# Minibinder against a Pectobacteriaceae type III secretion protein

Target sequence: MTSTELAAMLERWLNGGTPTLQLDIDGGAVALVRQSSGVACSAAIPLRALPDEPMLARALQLADAAHAQFQDDTAILSLSPQDEQLWLWMRPDADDVMQLCRSLETLLNQRDVWLSLLTPRAKTPVSAPLNLNTLAFLQGERHA

Starting binder: MSEKEEIKEKLFERLKEIFEEDFGIEIKEDDYINYDDDIRFLKVNGSPAAHFVIENGNILLILVFLIKNFGPKEAYKLAKKLRNFP

Modelled complex:
């Protein structure tokens, strides 16, 4: 889906009367819901395995650092009891397609970072501890 | 009473059960606070401990506030207990 197609879809939804818009963007669920205080935007973090207690503890450590990084643009880490998945949630005060598009781009950028940080992957074998700067993208495979 | 208000009342009753049975904590009405139509939060011992976003009959647990005041073990158990809500 192109950014132009997304903007057109959002414009139709904002001008329409339906309370919810459900999307699939890059293999992940995205939901928009009209609320009294704005449009609630949610994006599932499409992890391969359901989060367990250790992953929630790690996610909380990363959420503190994410807030310091993104400040007012920080999507809030949440957990859905119904599907037991981690979601990002934000509620921009947007009645404007352009503002909503920018908010969704911010949300999806954060989702991609969260997915990368929470996905367990083997990297080049290094005996040194992992870099404590947990908000940076992982080093690219091009070093291997 | 609106459909959304019914869900909020059901959530309060379910939270009372969970907190008494699993955490040994009595939850009173004054501890269950209406932030706006779509968000409720729960105080424990006078401090905010859990925030809930209510969306179309579903619930999201806001982890930043929940785990900071309650911990990941309690957040995980609470989510498990709410799986079939409403």
């Amino acid at each position: 889906m192109t950014s132009t197609e997304l903007a057109a879809m959002l414009e139709r939804w904002l001008n329409g009367g339906t309370p919810t818009l459900q999307l699939d963007i890059d293999g992940g669920a995205v939901a928009l819901v009209r609320q009294s205080s704005g449009v609630a935007c949610s994006a599932a973090i499409p992890l391969r395995a359901l989060p367990d207690e250790p992953m929630l503890a790690r996610a909380l450590q990363l959420a503190d650092a994410a807030h310091a990084q993104f400040q007012d643009d920080t999507a809030i880490l949440s957990l859905s009891p119904q599907d037991e998945q981690l979601w990002l949630w934000m509620r921009p005060d947007a009645d404007d397609v352009m503002q909503l598009c920018r908010s969704l781009e911010t949300l999806l950028n954060q989702r991609d970072v969260w997915l990368s940080l929470l996905t367990p992957r083997a990297k080049t074998p290094v005996s040194a501890p992992l870099n404590l700067n947990t908000l940076a993208f992982l080093q690219g495979e091009r070093h291997a | 009473m609106s459909e959304k208000e019914e869900i909020k009342e059901k959530l309060f009753e379910r939270l009372k059960e969970i907190f008494e049975e699993d955490f040994g904590i009595e939850i009173k009405e004054d501890d269950y606070i209406n932030y706006d139509d779509d968000i409720r939060f729960l105080k424990v011992n006078g401090s905010p401990a859990a925030h809930f976003v209510i969306e179309n009959g579903n619930i999201l647990l806001i982890l930043v506030f929940l785990i900071k005041n309650f911990g990941p073990k309690e957040a995980y158990k609470l989510a498990k207990k709410l799986r079939n809500f409403p």

All structures and binding outcomes here were computed, not measured.

## Helix 3 and the binder's strands

Carrying P72Y, the binder was predicted to bind less well than the starting baseline. Pro72, in helix 3, had rested on target Leu56 and Ala57, whereas tyrosine lay against target Glu53. The salt bridge from binder Lys80 to target Glu84 also disappeared. The ring was probably too bulky for proline's spot.

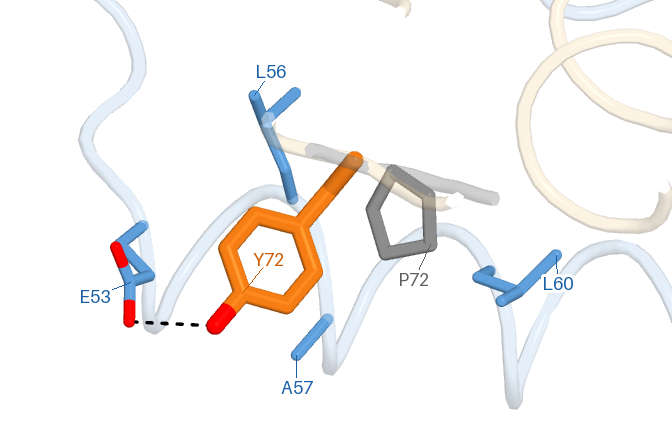
P72Y, with the old side chain in gray, the new one in orange, and target Glu53, Leu56, Ala57 and Leu60 in blue. Dashes in these pictures mark polar contacts in a single prediction; the discussion ignores those that don't recur across predictions.

The next change modelled was D38K, and it appeared to impair binding severely. Asp38, in a binder loop, had packed against target Gln35, but the mutant could not be placed reliably. A positive charge may have been unwelcome near target Arg91.

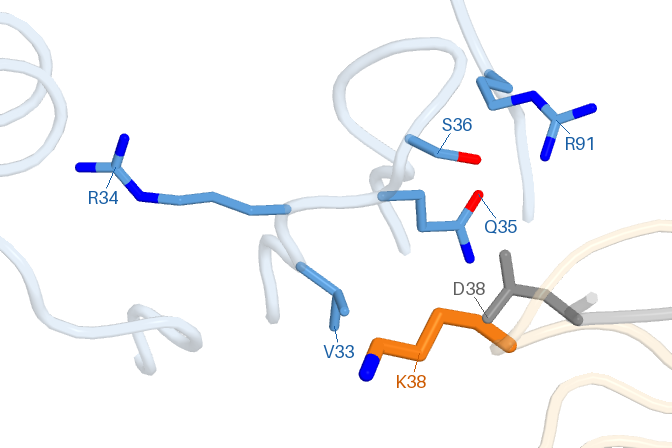
D38K with target Val33, Arg34, Gln35, Ser36 and Arg91.

D36N, V53I and L61P together were predicted to reduce affinity sharply. No trustworthy pose emerged. In the baseline's strands, Asp36 had formed a salt bridge with target Arg91, Val53 had packed on target Trp89, and Leu61 had hydrogen-bonded backbone to backbone with target Leu79. Asparagine lacks the charge and proline disrupts strand pairing, but the effects could not be separated.

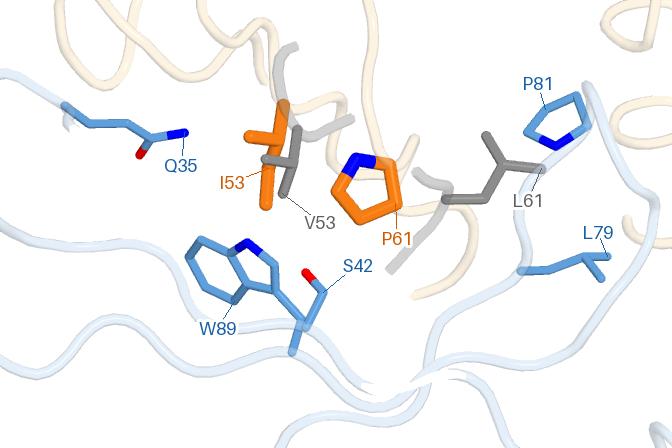
L61P and V53I laid onto the earlier pose, with target Gln35, Ser42, Leu79, Pro81 and Trp89.

With D38E, E55R and L63I, predicted binding fell below the baseline. Glu38 still met target Gln35, and Arg55 in strand 3 packed on target Val33, which glutamate had only grazed. Loop residue Leu63 had lain along target Leu77, Ser78 and Leu79, with a backbone hydrogen bond to Leu77. Isoleucine merely brushed that strand, making it a plausible but unproven cause.

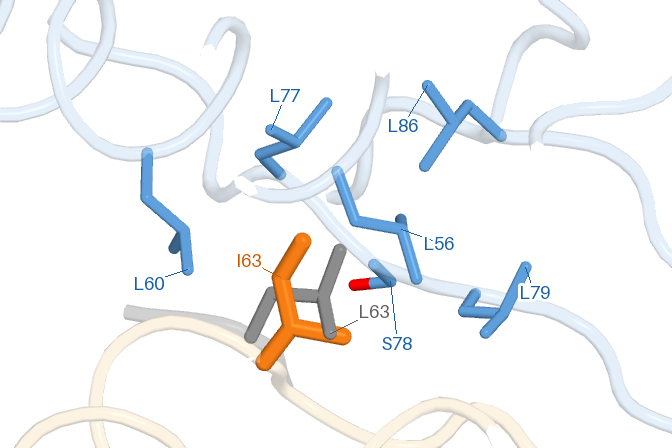
L63I with target Leu56, Leu60, Leu77, Ser78, Leu79 and Leu86.

Modelling I39Y, V53K and P72I suggested a large loss of binding. Ile39 in strand 2 and Val53 had both leaned on target Trp89, and Pro72 on target Leu56 and Ala57. Added bulk or charge at these nonpolar contacts could have been responsible, though the mutant's placement was too uncertain to tell.

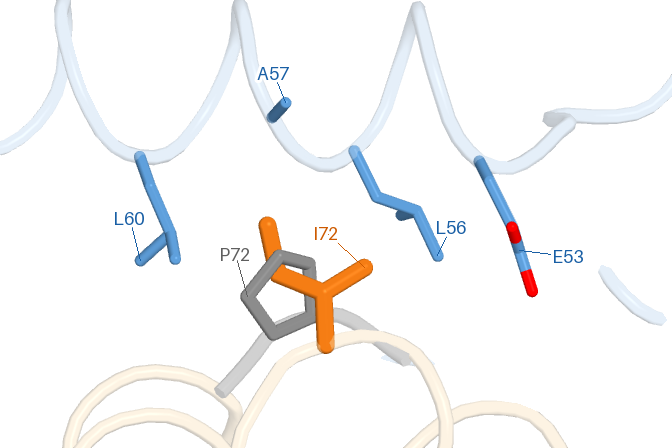
P72I with target Glu53, Leu56, Ala57 and Leu60.

## The binder's tail and the contacts around target Trp89

N84G was predicted to enhance affinity and became the baseline. Asn84, in the loop after helix 3, had made no lasting target contact, while glycine formed a backbone hydrogen bond with target Pro81. Glycine's flexibility probably let the chain turn toward that partner. Binder Asp38 also gained a hydrogen bond to target Ser36, although Lys80 lost its salt bridge to target Glu84.

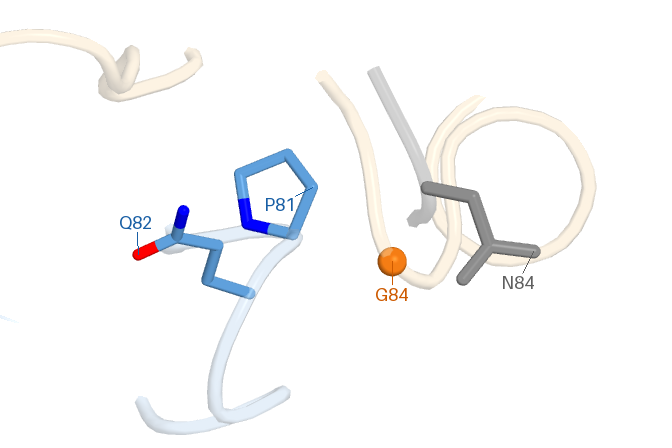
N84G with target Pro81 and Gln82.

Carrying I39V, V53I and L63V, the binder had weaker predicted binding than the new baseline. Position 39 stayed marginal and Ile53 still packed on target Trp89, but Val63 lost leucine's backbone bond to target Leu77 and met target Ile76 instead. The pose shifted: binder Leu61 took over contacts with target Ser80 and Trp87 from binder Leu60, and Asp38 lost a salt bridge to target Arg91. Even conservative changes could apparently unseat the strands.

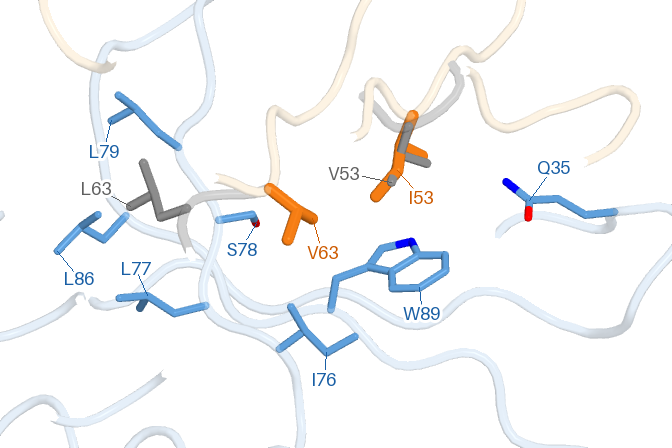
L63V and V53I with target Gln35, Ile76, Leu77, Ser78, Leu79, Leu86 and Trp89.

In the model, D38T, I39Q and N56H appeared to impair binding greatly. Thr38 kept the packing on target Gln35 but lost aspartate's hydrogen bond to target Ser36 and salt bridge to target Arg91. Gln39 remained peripheral, and His56 gained a loop contact with target Pro19. The missing negative charge was a likely contributor, though it was not isolated.

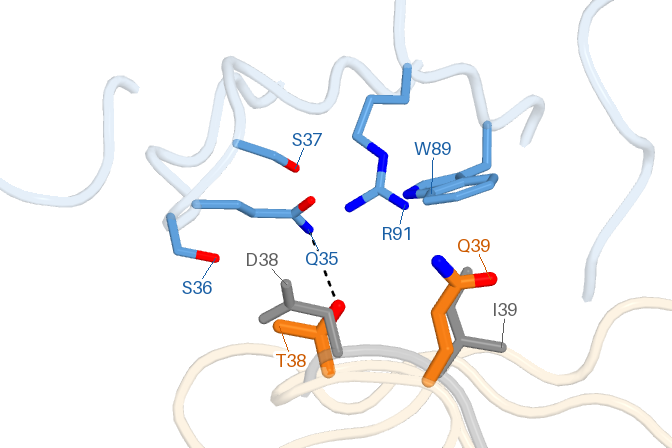
D38T and I39Q with target Gln35, Ser36, Ser37, Trp89 and Arg91.

## Helix 3 and the nearby loops

P72A was computed to be roughly affinity-neutral and was not kept. Alanine packed on target Ala57 just as proline had, suggesting that a small nonpolar side chain sufficed.

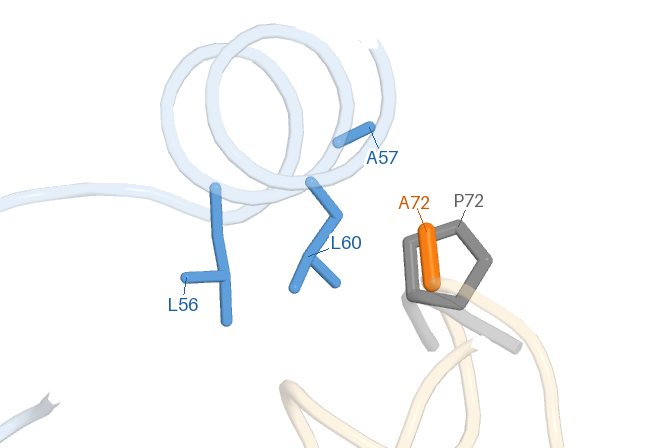
P72A with target Leu56, Ala57 and Leu60.

With L82V, the binder was expected to bind far less well than the baseline. Both side chains packed on target Pro81 from helix 3, and binder Lys68 lost a salt bridge to target Asp64. These contacts hardly explained so large a drop. Valine, shorter and less comfortable in a helix, may have disturbed the helix end.

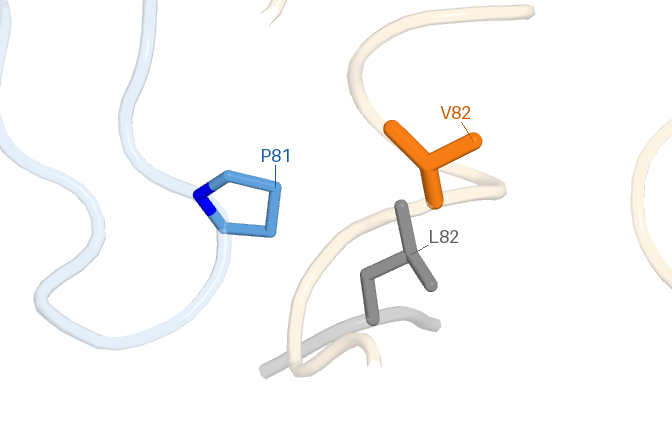
L82V with target Pro81.

The mutant combining N58K, V64S and R83K was modelled as enhancing binding, and all three changes were carried forward. Lys58 in strand 4 only skimmed target Gln82, where asparagine had packed. Ser64 remained marginal, and Lys83 preserved arginine's packing and salt bridge with target Glu84.

The new contacts arose elsewhere: binder Glu55 packed on target Val33 and hydrogen-bonded to target Gln35, while binder Asn56 packed on target Thr20. These may have outweighed the loss of binder Asp38's bond to target Ser36 and binder Lys68's bridge to target Asp64. No single change could be credited.

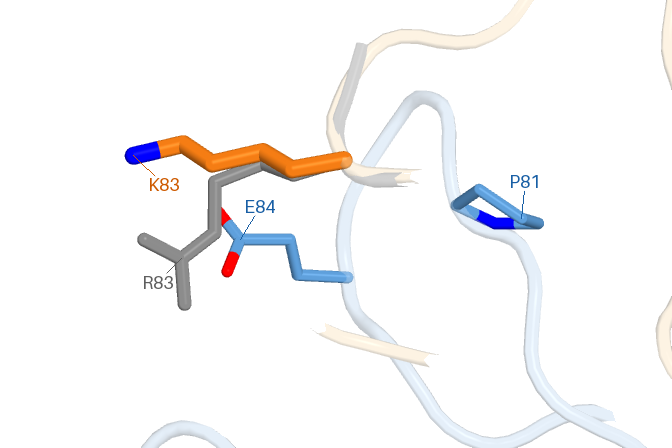
R83K with target Pro81 and Glu84.

F65K came out about neutral for predicted affinity and was left behind. Neither side chain at this binder loop position engaged the target consistently, which probably explained the tolerance.

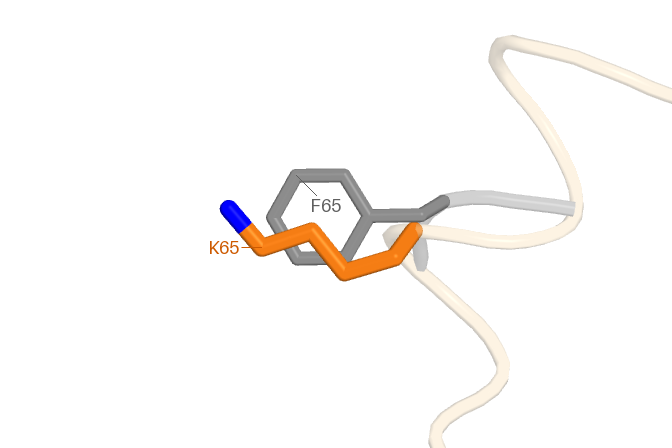
F65K, with no target residue close enough to draw.

Carrying P72A on the updated baseline, the binder was essentially unchanged in predicted binding, so proline stayed. Both residues packed on target Leu56 and Ala57, again suggesting that the ring was dispensable.

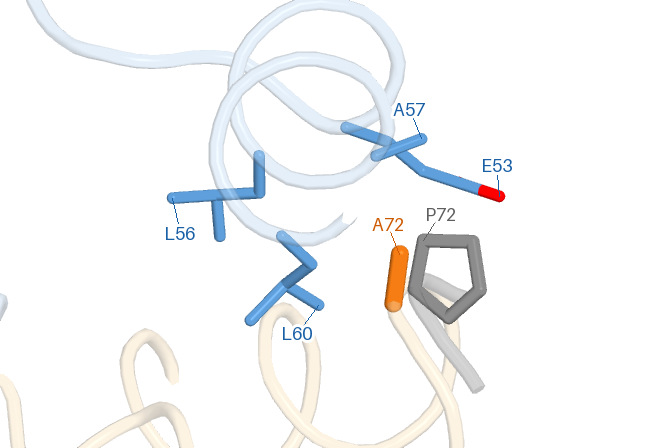
P72A with target Glu53, Leu56, Ala57 and Leu60.

## The strand pairing and its surroundings

When L61S was modelled, it appeared to weaken binding markedly. The backbone hydrogen bond to target Leu79 vanished, leaving serine only glancing contacts. Binder Glu55 lost its hydrogen bonds to target Gln35 and Trp89, and Asn56 its packing on target Thr20. New contacts from binder Asp38 to target Ser36 and binder Leu66 to target Leu60 did not compensate. Serine can make the same backbone bond, so leucine's side chain had presumably held strand 4 in position.

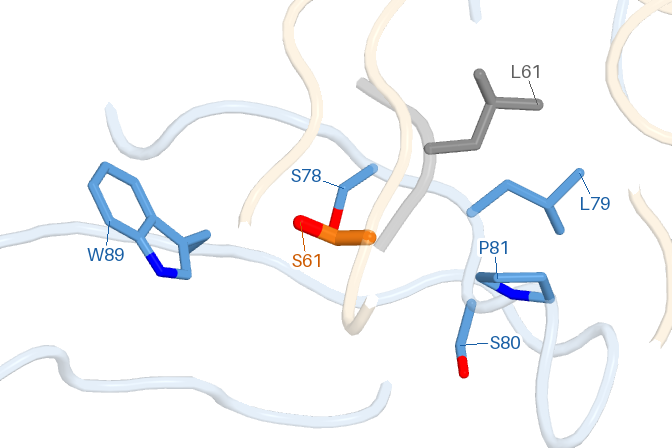
L61S with target Ser78, Leu79, Ser80, Pro81 and Trp89.

D38L, P72G and G84V were predicted to cut affinity heavily. The complex had no dependable pose. The changes removed the acid that paired with target Arg91, the side chain resting on target Leu56 and Ala57, and the glycine that bonded to target Pro81. Any of these could have mattered.

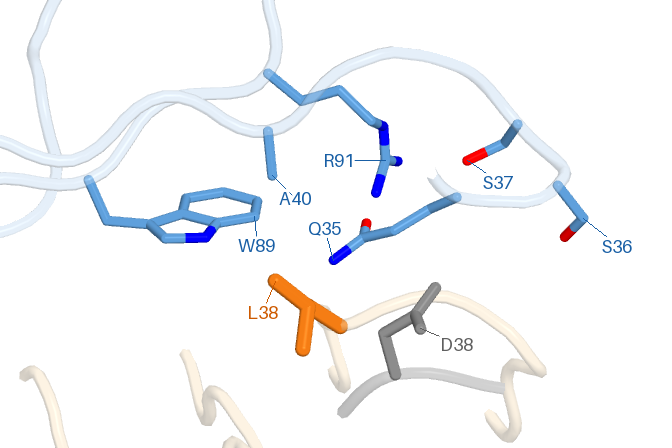
D38L with target Gln35, Ser36, Ser37, Ala40, Trp89 and Arg91.

With S47K, the binder's computed binding stayed near the baseline, and the change was not adopted. This strand 3 position made no persistent target contact as either serine or lysine.

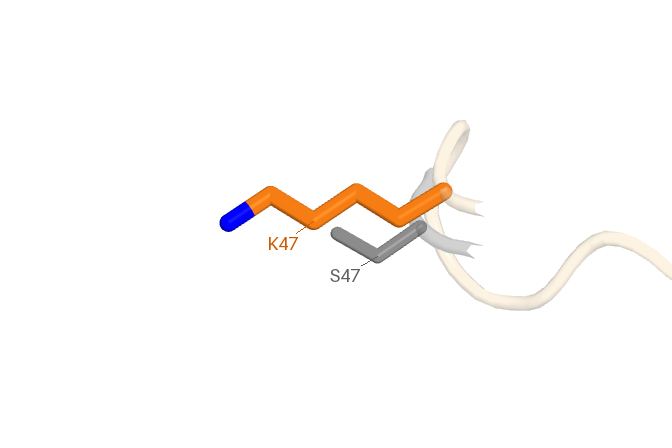
S47K, with no target residue close enough to draw.

L63V was modelled alone and appeared to impair binding strongly. Valine only grazed target Leu60 and Leu77, losing leucine's packing along target Leu77 to Leu79 and its backbone bond to Leu77. Binder Asn56 also lost its packing on target Thr20. Isoleucine and valine had now both given up this bond, suggesting that branching close to the backbone fitted poorly here.

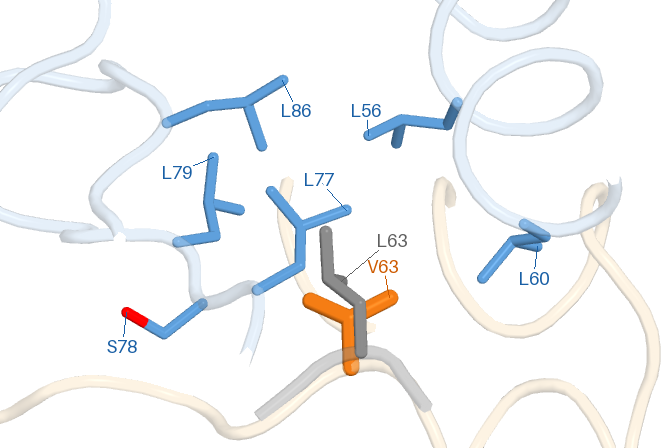
L63V with target Leu56, Leu60, Leu77, Ser78, Leu79 and Leu86.

## What the target wants from a binder

The best design carried N58K, V64S, R83K and N84G. It was predicted to bind far better than the start, with a confidently modelled interface.

Final binder: MSEKEEIKEKLFERLKEIFEEDFGIEIKEDDYINYDDDIRFLKVNGSPAAHFVIENGKILLILSFLIKNFGPKEAYKLAKKLKGFP

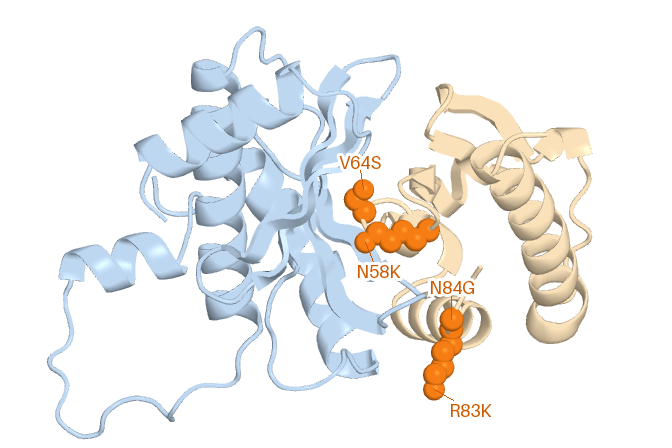
The final complex, with the target in pale blue, the binder in pale orange and the changed side chains as orange spheres.

The predictions favored backbone pairing with target Leu77 and Leu79, supported by leucines at binder positions 61 and 63. Nonpolar Val53 and Leu60 of the binder covered target Trp89. Along helix 3, the models preferred proline or alanine at 72 against target Leu56 and Ala57, and leucine at 82 against target Pro81. Glycine at 84 added a backbone bond to that proline.

Complementary charges completed the modelled interface: binder Asp36 and Asp38 paired with target Arg91, and binder Lys80 and Lys83 with target Glu84. Binder Glu55 hydrogen-bonded to target Gln35 and Trp89, and binder Asn56 to target Thr20. Binder positions 47 and 65 tolerated lysine.

Single changes argued against lysine at binder position 38, serine at 61, valine at 63 or 82, and tyrosine at 72. Proline at 61, isoleucine at 63 and uncharged residues at 38 were also suspect, but appeared only alongside other changes.